# Substitutions in a nanobody against a STAS/SEC14 domain protein

The target was a STAS/SEC14 domain-containing protein from a Marinilabiliales bacterium, or possibly one domain of it. The site spanned a helix face, neighboring strands and a connecting loop.

Target sequence: MIEKRKDEFGEYLFVKSNSMVNIEDMIAGIQYLENDNSLPRKLRIIEDARSAEVNFSPIDTSELSEHMHKVALKYDYIKHAVIHSNPRNTAMAMLVQKNKKDQNYFLEVFSTFEGAIHWLKNS

Starting nanobody: QVQLQESGGGLVQAGGSLRLSCAVSGITRKMYLMYWYRQAPGKQRELVAIIVGRVITIYADSAKGRFTISRDNTKNTVYLQMDNLKPEDTAVYYCNANKDDGQYWGQGTQVTVSS

Co-folded model of the target and the binder:
Amino acid sequence: MIEKRKDEFGEYLFVKSNSMVNIEDMIAGIQYLENDNSLPRKLRIIEDARSAEVNFSPIDTSELSEHMHKVALKYDYIKHAVIHSNPRNTAMAMLVQKNKKDQNYFLEVFSTFEGAIHWLKNS
Amino acid sequence: QVQLQESGGGLVQAGGSLRLSCAVSGITRKMYLMYWYRQAPGKQRELVAIIVGRVITIYADSAKGRFTISRDNTKNTVYLQMDNLKPEDTAVYYCNANKDDGQYWGQGTQVTVSS
């Protein structure tokens, strides 16, 4: 589920993932950001993945990083907070975070919604 | 070389249901992002629904609560289930894929809702 939401700082995206998430799902999400012309150039995303199961390998992170780089060229920056609830999914998200090459795509991993929101508001 | 083929359109009475199908063929195995659009006579093409990956969906306001987009990756097919159809849903419905190498469109399928 993807929703456009608004707070005191403007529009942001809320994403909720409730099923198995593979590399195809992640690439499709990035392509949606590339194709939607109504999003702010200072893009904030909160992704609640606590009910999701991440199913991809470290090899897939190179392909994902390439798509993240391409989408970042469209925006001034992207702040993407991802919320995971288990150690394996958290470790995989941190591997994606470490393998990205782009300076304008800020990906951060959190265990709580409150931490993610605090980060999105204070940077 | 990707080809999209819509089917399932037809004539239905108001309050009825139809399921549209979009069969995907060609050399590309992965269609991550798929759209349904519609175009009524004399109007611009408008977005109806988006499927992002396997399960994430986005709907236009006119479709929310009545239409459901889904996919079956084993059949390389995207569906649009349309319930509680209204005369204003009368249009040609198109599926669309947007990929790195361009946009792909089907030929469209006519949906006609009679009162």
């Amino acid at each position: 589920m993807i929703e456009k939401r608004k707070d005191e700082f403007g529009e942001y995206l809320f994403v909720k993932s409730n099923s198995m998430v593979n590399i195809e799902d992640m690439i499709a999400g990035i392509q949606y950001l590339e194709n939607d012309n109504s999003l702010p150039r200072k893009l904030r995303i909160i992704e609640d993945a606590r009910s999701a199961e991440v199913n991809f390998s470290p090899i897939d992170t190179s392909e994902l990083s390439e798509h993240m780089h391409k989408v970042a060229l469209k925006y001034d920056y992207i702040k993407h907070a991802v919320i995971h609830s288990n150690p394996r999914n958290t470790a995989m998200a941190m591997l994606v975070q470490k393998n990205k090459k782009d300076q304008n795509y800020f990906l951060e991993v959190f265990s709580t919604f409150e931490g993610a929101i605090h980060w999105l508001k204070n940077s | 070389q990707v080809q999209l083929q819509e089917s399932g359109g037809g004539l239905v009475q108001a309050g009825g249901s139809l399921r549209l199908s979009c069969a995907v063929s060609g050399i590309t195995r992965k269609m991550y992002l798929m759209y349904w659009y519609r175009q009524a006579p004399g109007k611009q093409r408008e977005l109806v629904a988006i499927i992002v990956g396997r399960v994430i969906t986005i709907y236009a306001d006119s479709a929310k609560g009545r239409f459901t987009i889904s996919r079956d990756n084993t059949k390389n097919t995207v569906y649009l289930q349309m319930d509680n159809l209204k005369p204003e849903d009368t249009a040609v419905y198109y599926c669309n894929a947007n990929k790195d190498d361009g946009q792909y469109w089907g030929q469209g399928t006519q949906v006609t809702v009679s009162s």

All structures, and all judgments of whether binding rose or fell, were computed rather than measured. Numbering is sequential along each chain, not by an antibody scheme. Residues belong to the nanobody unless marked as the target's. Each design was made from the baseline, the best design up to that point.

## Phenylalanine in place of Leu33, aspartate of Tyr35, serine of Arg54, methionine of Ile56

Leu33 rested on target Gln31 and Tyr32, Tyr35 grazed target Asn35, and Ile56 covered target Met1 and Ile2. Arg54 formed a salt bridge with target Asp25 and hydrogen-bonded to the target's Met20 backbone.

Placed in the baseline, these substitutions seemed highly unfavorable to predicted binding. No reliable complex emerged. Losing the salt bridge may have contributed.

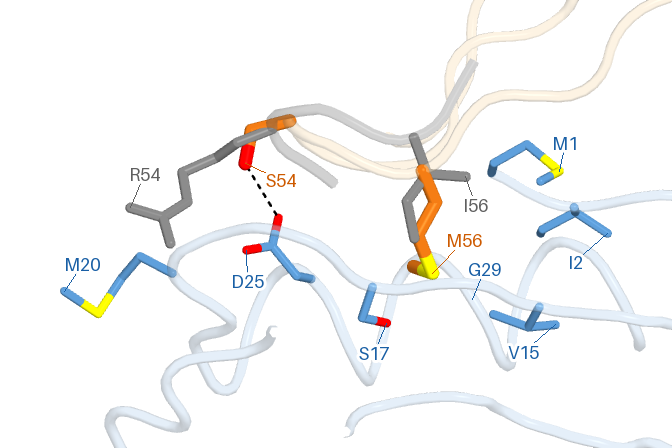
Serine in place of Arg54 and methionine in place of Ile56, with old side chains gray, new ones orange, and target residues, including Ile2 and Asp25, blue. These views use one predicted model apiece and draw its polar contacts as dashes; the text counts only contacts that most of the models share.

## Leucine in place of Ile58, lysine of Asn98

In the CDR2 loop, Ile58 contacted target Ile2 and Tyr32. In CDR3, Asn98 met target Asn35.

Relative to the baseline, predicted binding improved, and both substitutions were kept. Their partners stayed the same, but Leu33 reached target Asn35 and Thr57 gained a backbone-to-backbone hydrogen bond with target Ile2. A better fit may have outweighed the loss of Asp100's salt bridge with target Lys70.

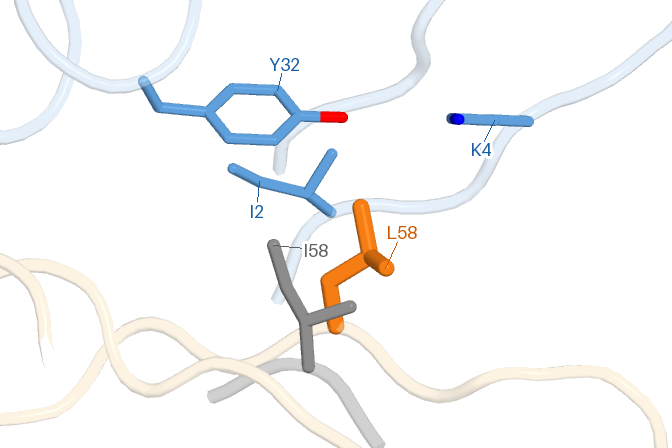
Leucine in place of Ile58, with target Ile2, Lys4 and Tyr32.

## Phenylalanine in place of Tyr32, asparagine of Lys98

The nanobody's Tyr32, in CDR1, lay across target Glu24, Ile27, Ala28 and Gln31. Lys98 leaned on target Asn35.

Modelled affinity stood far below the baseline's. Phe32 retained only target Glu24 and Ala28, and Asn98 scarcely reached its partner. Both reduced contact with the helix, so neither could be blamed alone.

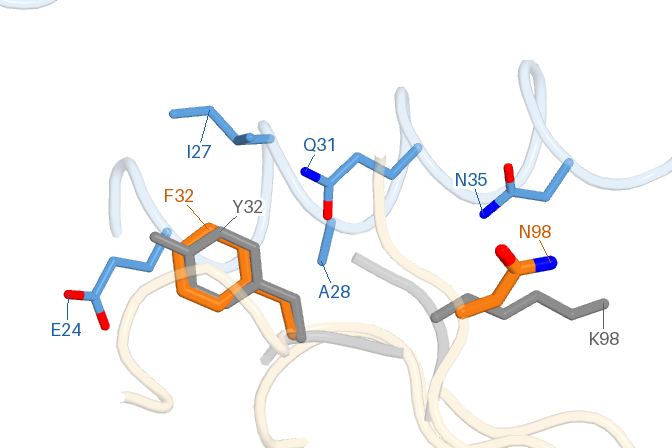
Phenylalanine in place of Tyr32 and asparagine in place of Lys98, with target Glu24, Ala28 and Asn35.

## Arginine in place of Tyr32, lysine of Arg54, isoleucine of Thr57, valine of Leu58

The nanobody's Tyr32 covered the helix, Arg54 paired with target Asp25, and Thr57 and Leu58 both met target Ile2.

Together, the substitutions appeared to strongly disfavor computed binding. The nanobody could not be placed with confidence, leaving the cause unresolved.

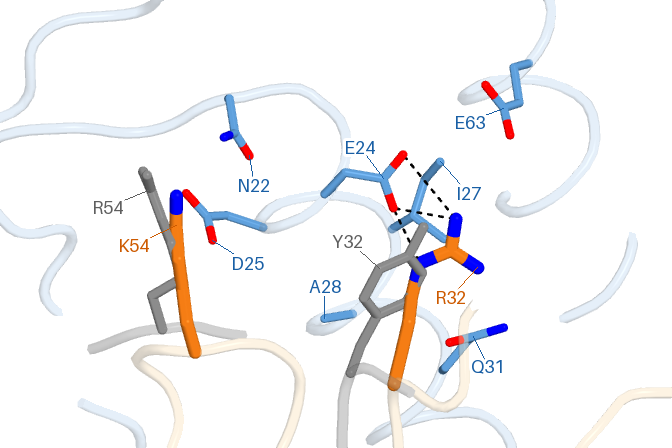
Arginine in place of Tyr32 and lysine in place of Arg54, with target Glu24, Asp25 and Ala28.

## Valine in place of both Tyr32 and Thr57

The Tyr32 ring spanned the helix from target Glu24 to Gln31, while Thr57 bonded to the target's Ile2 backbone.

Predicted engagement of the target waned sharply. Val57 preserved the bond, but Val32 reached only target Ala28. Valine may have been too small to replace the ring, although losing threonine's hydroxyl could also have mattered.

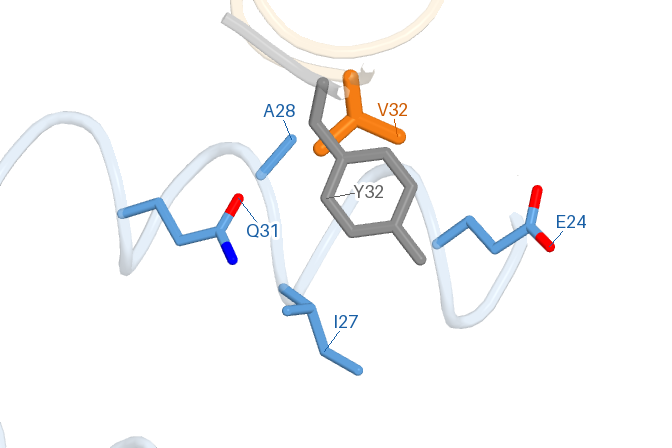
Valine in place of Tyr32, with target Glu24, Ile27, Ala28 and Gln31.

## Leucine in place of Ile56

Ile56 sat against target Met1 and Ile2.

This substitution seemed favorable to predicted binding and joined the baseline. Leu56 held both contacts and added target Val15. Leucine branches farther from the backbone than isoleucine, which probably suited this hydrophobic patch on the strands.

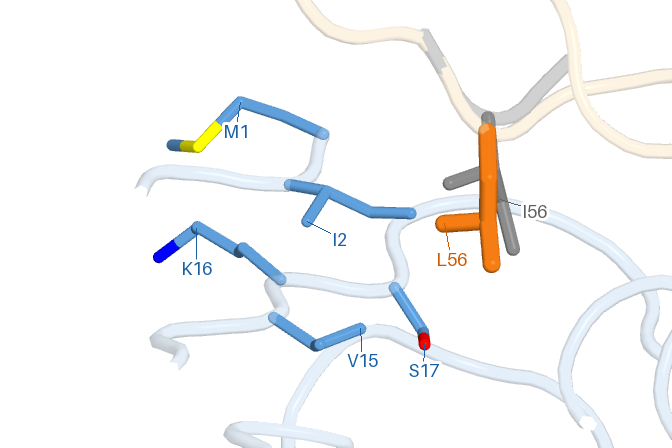
Leucine in place of Ile56, with target Met1, Ile2 and Val15.

## Leucine in place of Thr57

Thr57 held target Ile2 through its backbone.

Relative to the baseline, computed binding deteriorated. That bond survived, but the nanobody's Tyr32 lost target Ile27 and Gln31, and Arg54 lost its bond to target Met20. Threonine may therefore have helped position the wider interface.

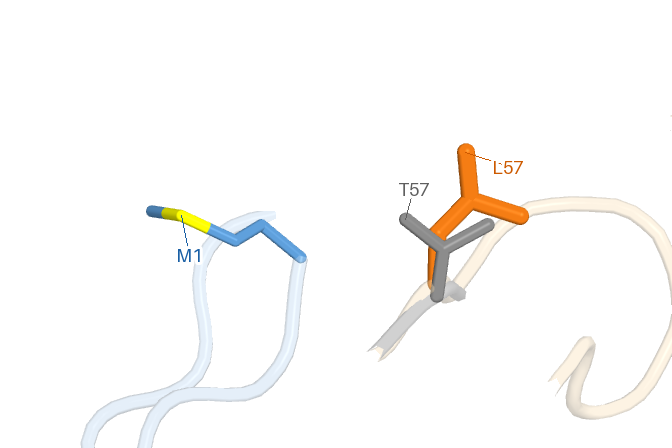
Leucine in place of Thr57, with target Met1.

## Proline in place of Lys30, phenylalanine of Tyr32, serine of both Val55 and Gln103

Lys30 and Gln103 had no lasting partners. The nanobody's Tyr32 touched target Ile27, Ala28 and Gln31, and Val55 brushed target Ser19.

Predicted affinity stood above the baseline's, and all four substitutions were carried forward. Ser55 hydrogen-bonded to target Ser19, Phe32 rested on target Glu24, and Pro30 and Ser103 made no steady contact. Val52 gained target Ile2, while Leu33 lost target Asn35. Pairing two small polar residues plausibly helped, but the effect of Ser55 was not isolated.

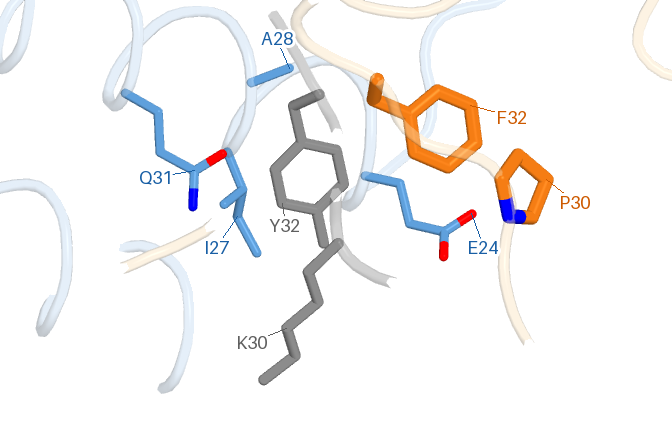
Phenylalanine in place of Tyr32 and proline in place of Lys30, with target Glu24, Ala28 and Gln31.

## Glutamate in place of Arg54, valine of Leu58

Arg54 paired with target Asp25, and Leu58 lay against target Ile2.

The pair appeared to strongly disfavor modelled binding, and no dependable arrangement was found. Glutamate probably turned attraction to target Asp25 into repulsion, and the shorter valine may have weakened packing.

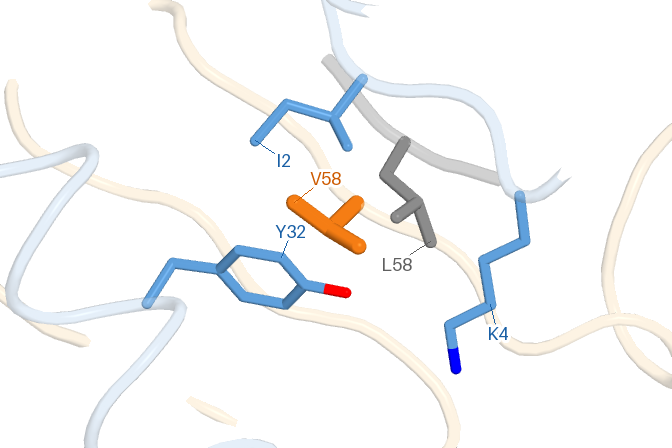
Valine in place of Leu58, with target Ile2, Lys4 and Tyr32.

## Histidine in place of Tyr35, leucine of Ile50, asparagine of Gly53, serine of Asp100

Tyr35 skimmed target Tyr32 and Asn35, and Gly53 skimmed target Asp25 and Ala28. Ile50 pressed on target Tyr32, and Asp100 hydrogen-bonded to target Gln31.

Computed engagement waned steeply. Leu50 kept its partner and Asn53 bonded to target Asp25, but Arg54's backbone bond to that aspartate vanished. Positions 33 and 100 both lost target Gln31. The new bond apparently could not offset such losses.

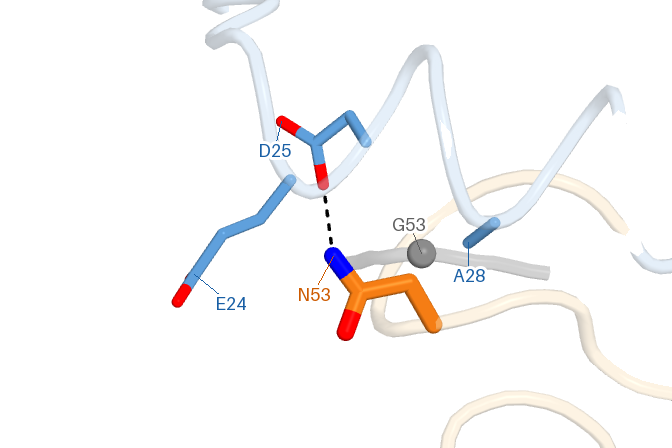
Asparagine in place of Gly53, with target Glu24, Asp25 and Ala28.

## Tyrosine in place of Leu56, isoleucine of Thr57

Leu56 covered target Met1, Ile2 and Val15, beside Thr57's backbone bond.

In the baseline, this pair seemed unfavorable to predicted binding. Tyr56 exchanged target Met1 for target Ser17, and Ile57 kept the bond. The ring may have fitted the patch less well, or replacing threonine may again have carried a cost.

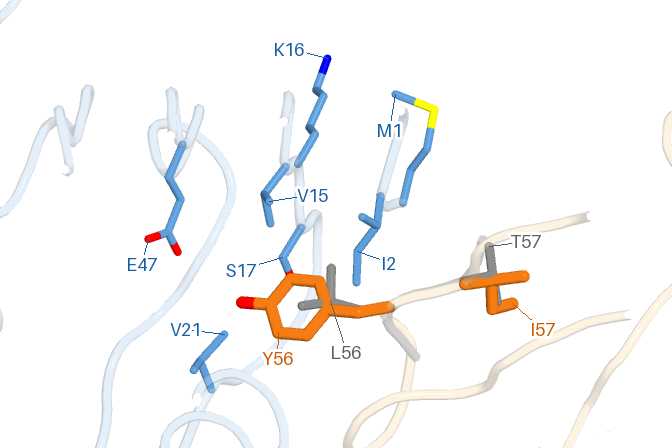
Tyrosine in place of Leu56 and isoleucine in place of Thr57, with target Met1, Ile2, Val15 and Ser17.

## Asparagine in place of both Leu33 and Gly53, histidine of Arg54, tryptophan of Thr57

Leu33 contacted target Gln31 and Tyr32. Gly53 lay beside Arg54's partner, target Asp25, and Thr57 bonded to target Ile2.

Relative to the baseline, modelled binding deteriorated greatly. Both asparagines and the histidine formed hydrogen bonds to the helix, and Trp57 reached target Met1. However, the salt bridge to target Asp25 and the bond to target Ser19 disappeared. Polar groups must shed water to pair, so the new bonds may have yielded little.

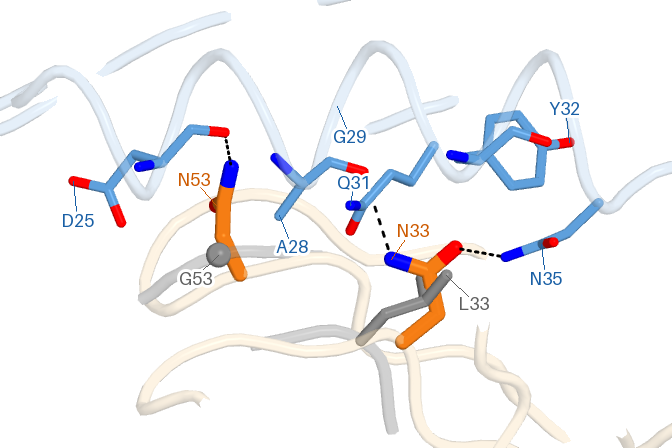
Asparagine in place of Leu33 and Gly53, with target Asp25, Ala28, Tyr32 and Asn35.

## Glutamate in place of both Arg29 and Lys99, tyrosine of Phe32, asparagine of Lys98

Arg29 formed a salt bridge with target Glu24, which Phe32 also touched. Lys98 met target Asn35, while Lys99 had no regular partner.

Predicted affinity fell far below the baseline's, with no trustworthy complex. Shifting toward negative charge near an acidic helix was a plausible cause.

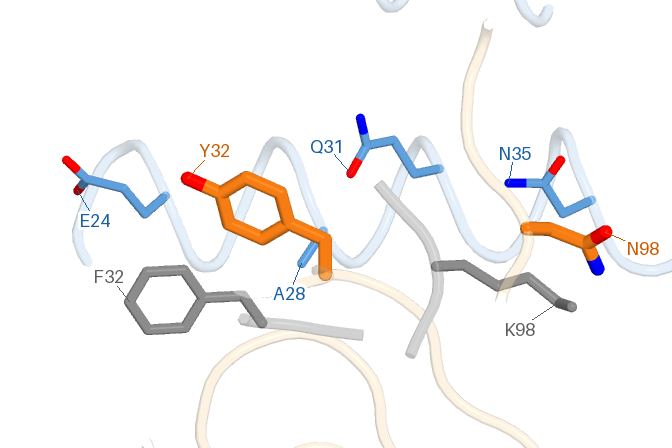
Tyrosine in place of Phe32 and asparagine in place of Lys98, with target Glu24, Gln31 and Asn35.

## Arginine in place of Tyr35

Tyr35 made only glancing contact with target Tyr32 and Asn35.

On its own, this substitution appeared to strongly disfavor predicted binding. Arg35 still grazed target Asn35, and Lys64 even gained a salt bridge with target Glu3. The contacts did not explain the drop.

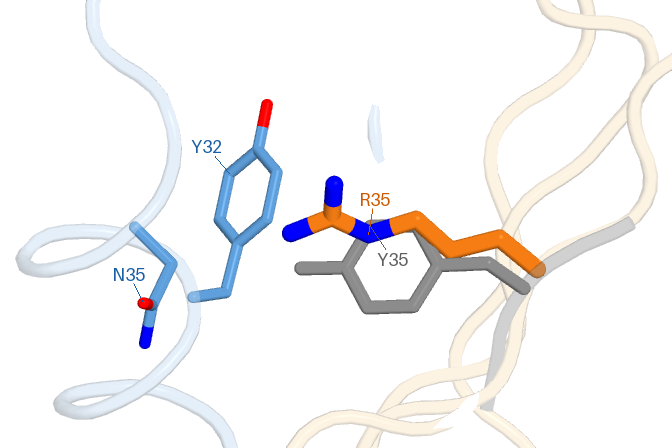
Arginine in place of Tyr35, with target Tyr32 and Asn35.

## Proline in place of Val52

Val52 bridged strand and helix, touching target Ile2, Ala28 and Tyr32.

Modelled engagement waned markedly. Pro52 kept the helix contacts but lost target Ile2. Its rigid ring may also have distorted CDR2.

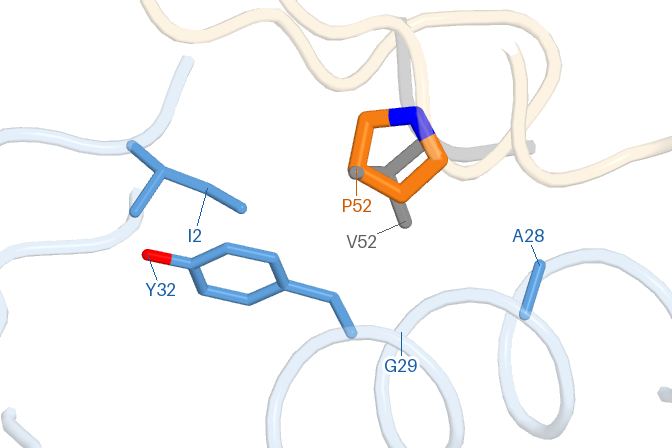
Proline in place of Val52, with target Ile2, Ala28 and Tyr32.

## Alanine in place of both Gly53 and Ser55

Gly53 lightly touched target Asp25 and Ala28, and Ser55 bonded to target Ser19.

These substitutions seemed very unfavorable to computed binding. Ala55 lacked the hydroxyl for that bond, Ala53 pressed on target Asp25, and Arg54 lost its backbone bond there. As with asparagine, a side chain at position 53 may have crowded its neighbor.

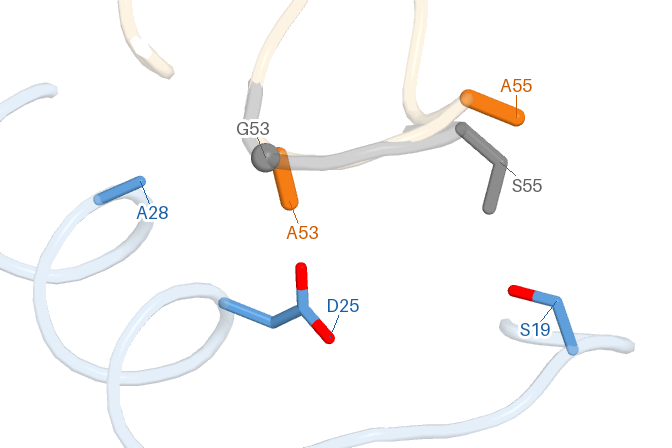
Alanine in place of Gly53 and Ser55, with target Ser19, Asp25 and Ala28.

## Aspartate in place of Val52, valine of Leu56

Both old residues touched target Ile2, with Val52 also reaching the helix and Leu56 reaching target Met1 and Val15.

Relative to the baseline, predicted binding deteriorated severely, and the nanobody's placement was uncertain. Burying a charge among hydrophobic groups was probably costly, and valine may have lacked leucine's reach.

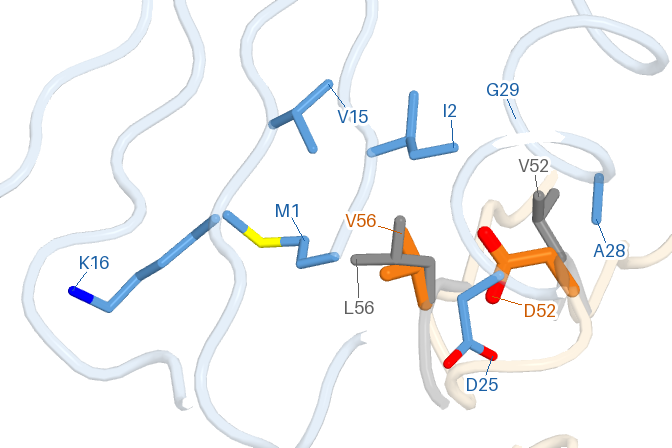
Valine in place of Leu56 and aspartate in place of Val52, laid onto the baseline's pose, with target Ile2, Val15 and Ala28.

## What this target wants from a binder

The best design was the one that added Pro30, Phe32, Ser55 and Ser103 to Leu56, Leu58 and Lys98. Its predicted binding was far better than the starting nanobody's, and its interface was modelled with confidence.

Final sequence: QVQLQESGGGLVQAGGSLRLSCAVSGITRPMFLMYWYRQAPGKQRELVAIIVGRSLTLYADSAKGRFTISRDNTKNTVYLQMDNLKPEDTAVYYCNAKKDDGSYWGQGTQVTVSS

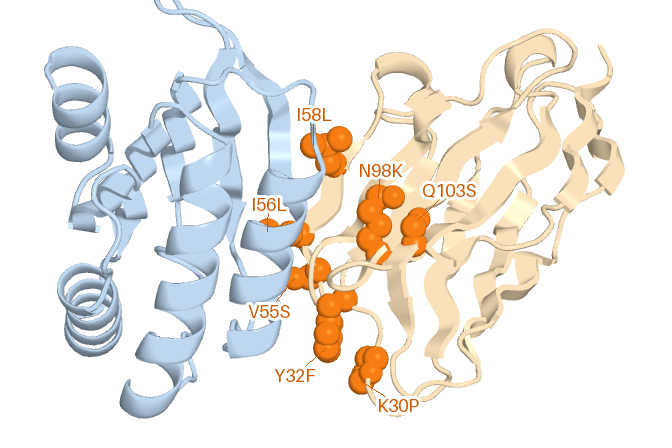
The final complex, with the target pale blue, the nanobody pale orange and side chains that differ from the start as orange spheres.

The predictions favor a hydrophobic center: Leu33 and Ile50 on target Tyr32, and Val52, Leu56 and Leu58 around target Ile2. They favor positive charge opposite the helix's acids, with Arg29 at target Glu24, beside an aromatic residue at position 32, and Arg54 at target Asp25. Polar residues complete the interface, with Ser55 at target Ser19, Lys98 at target Asn35, Asp100 at target Gln31, and Thr57's backbone paired with that of target Ile2.

Single substitutions support leucine at position 56 and argue against arginine at 35, proline at 52 and leucine at 57. Less directly, the combined substitutions argue against replacing Arg54, enlarging Gly53, shortening Leu58, or placing acidic side chains against the hydrophobic patch or the acidic end of the helix.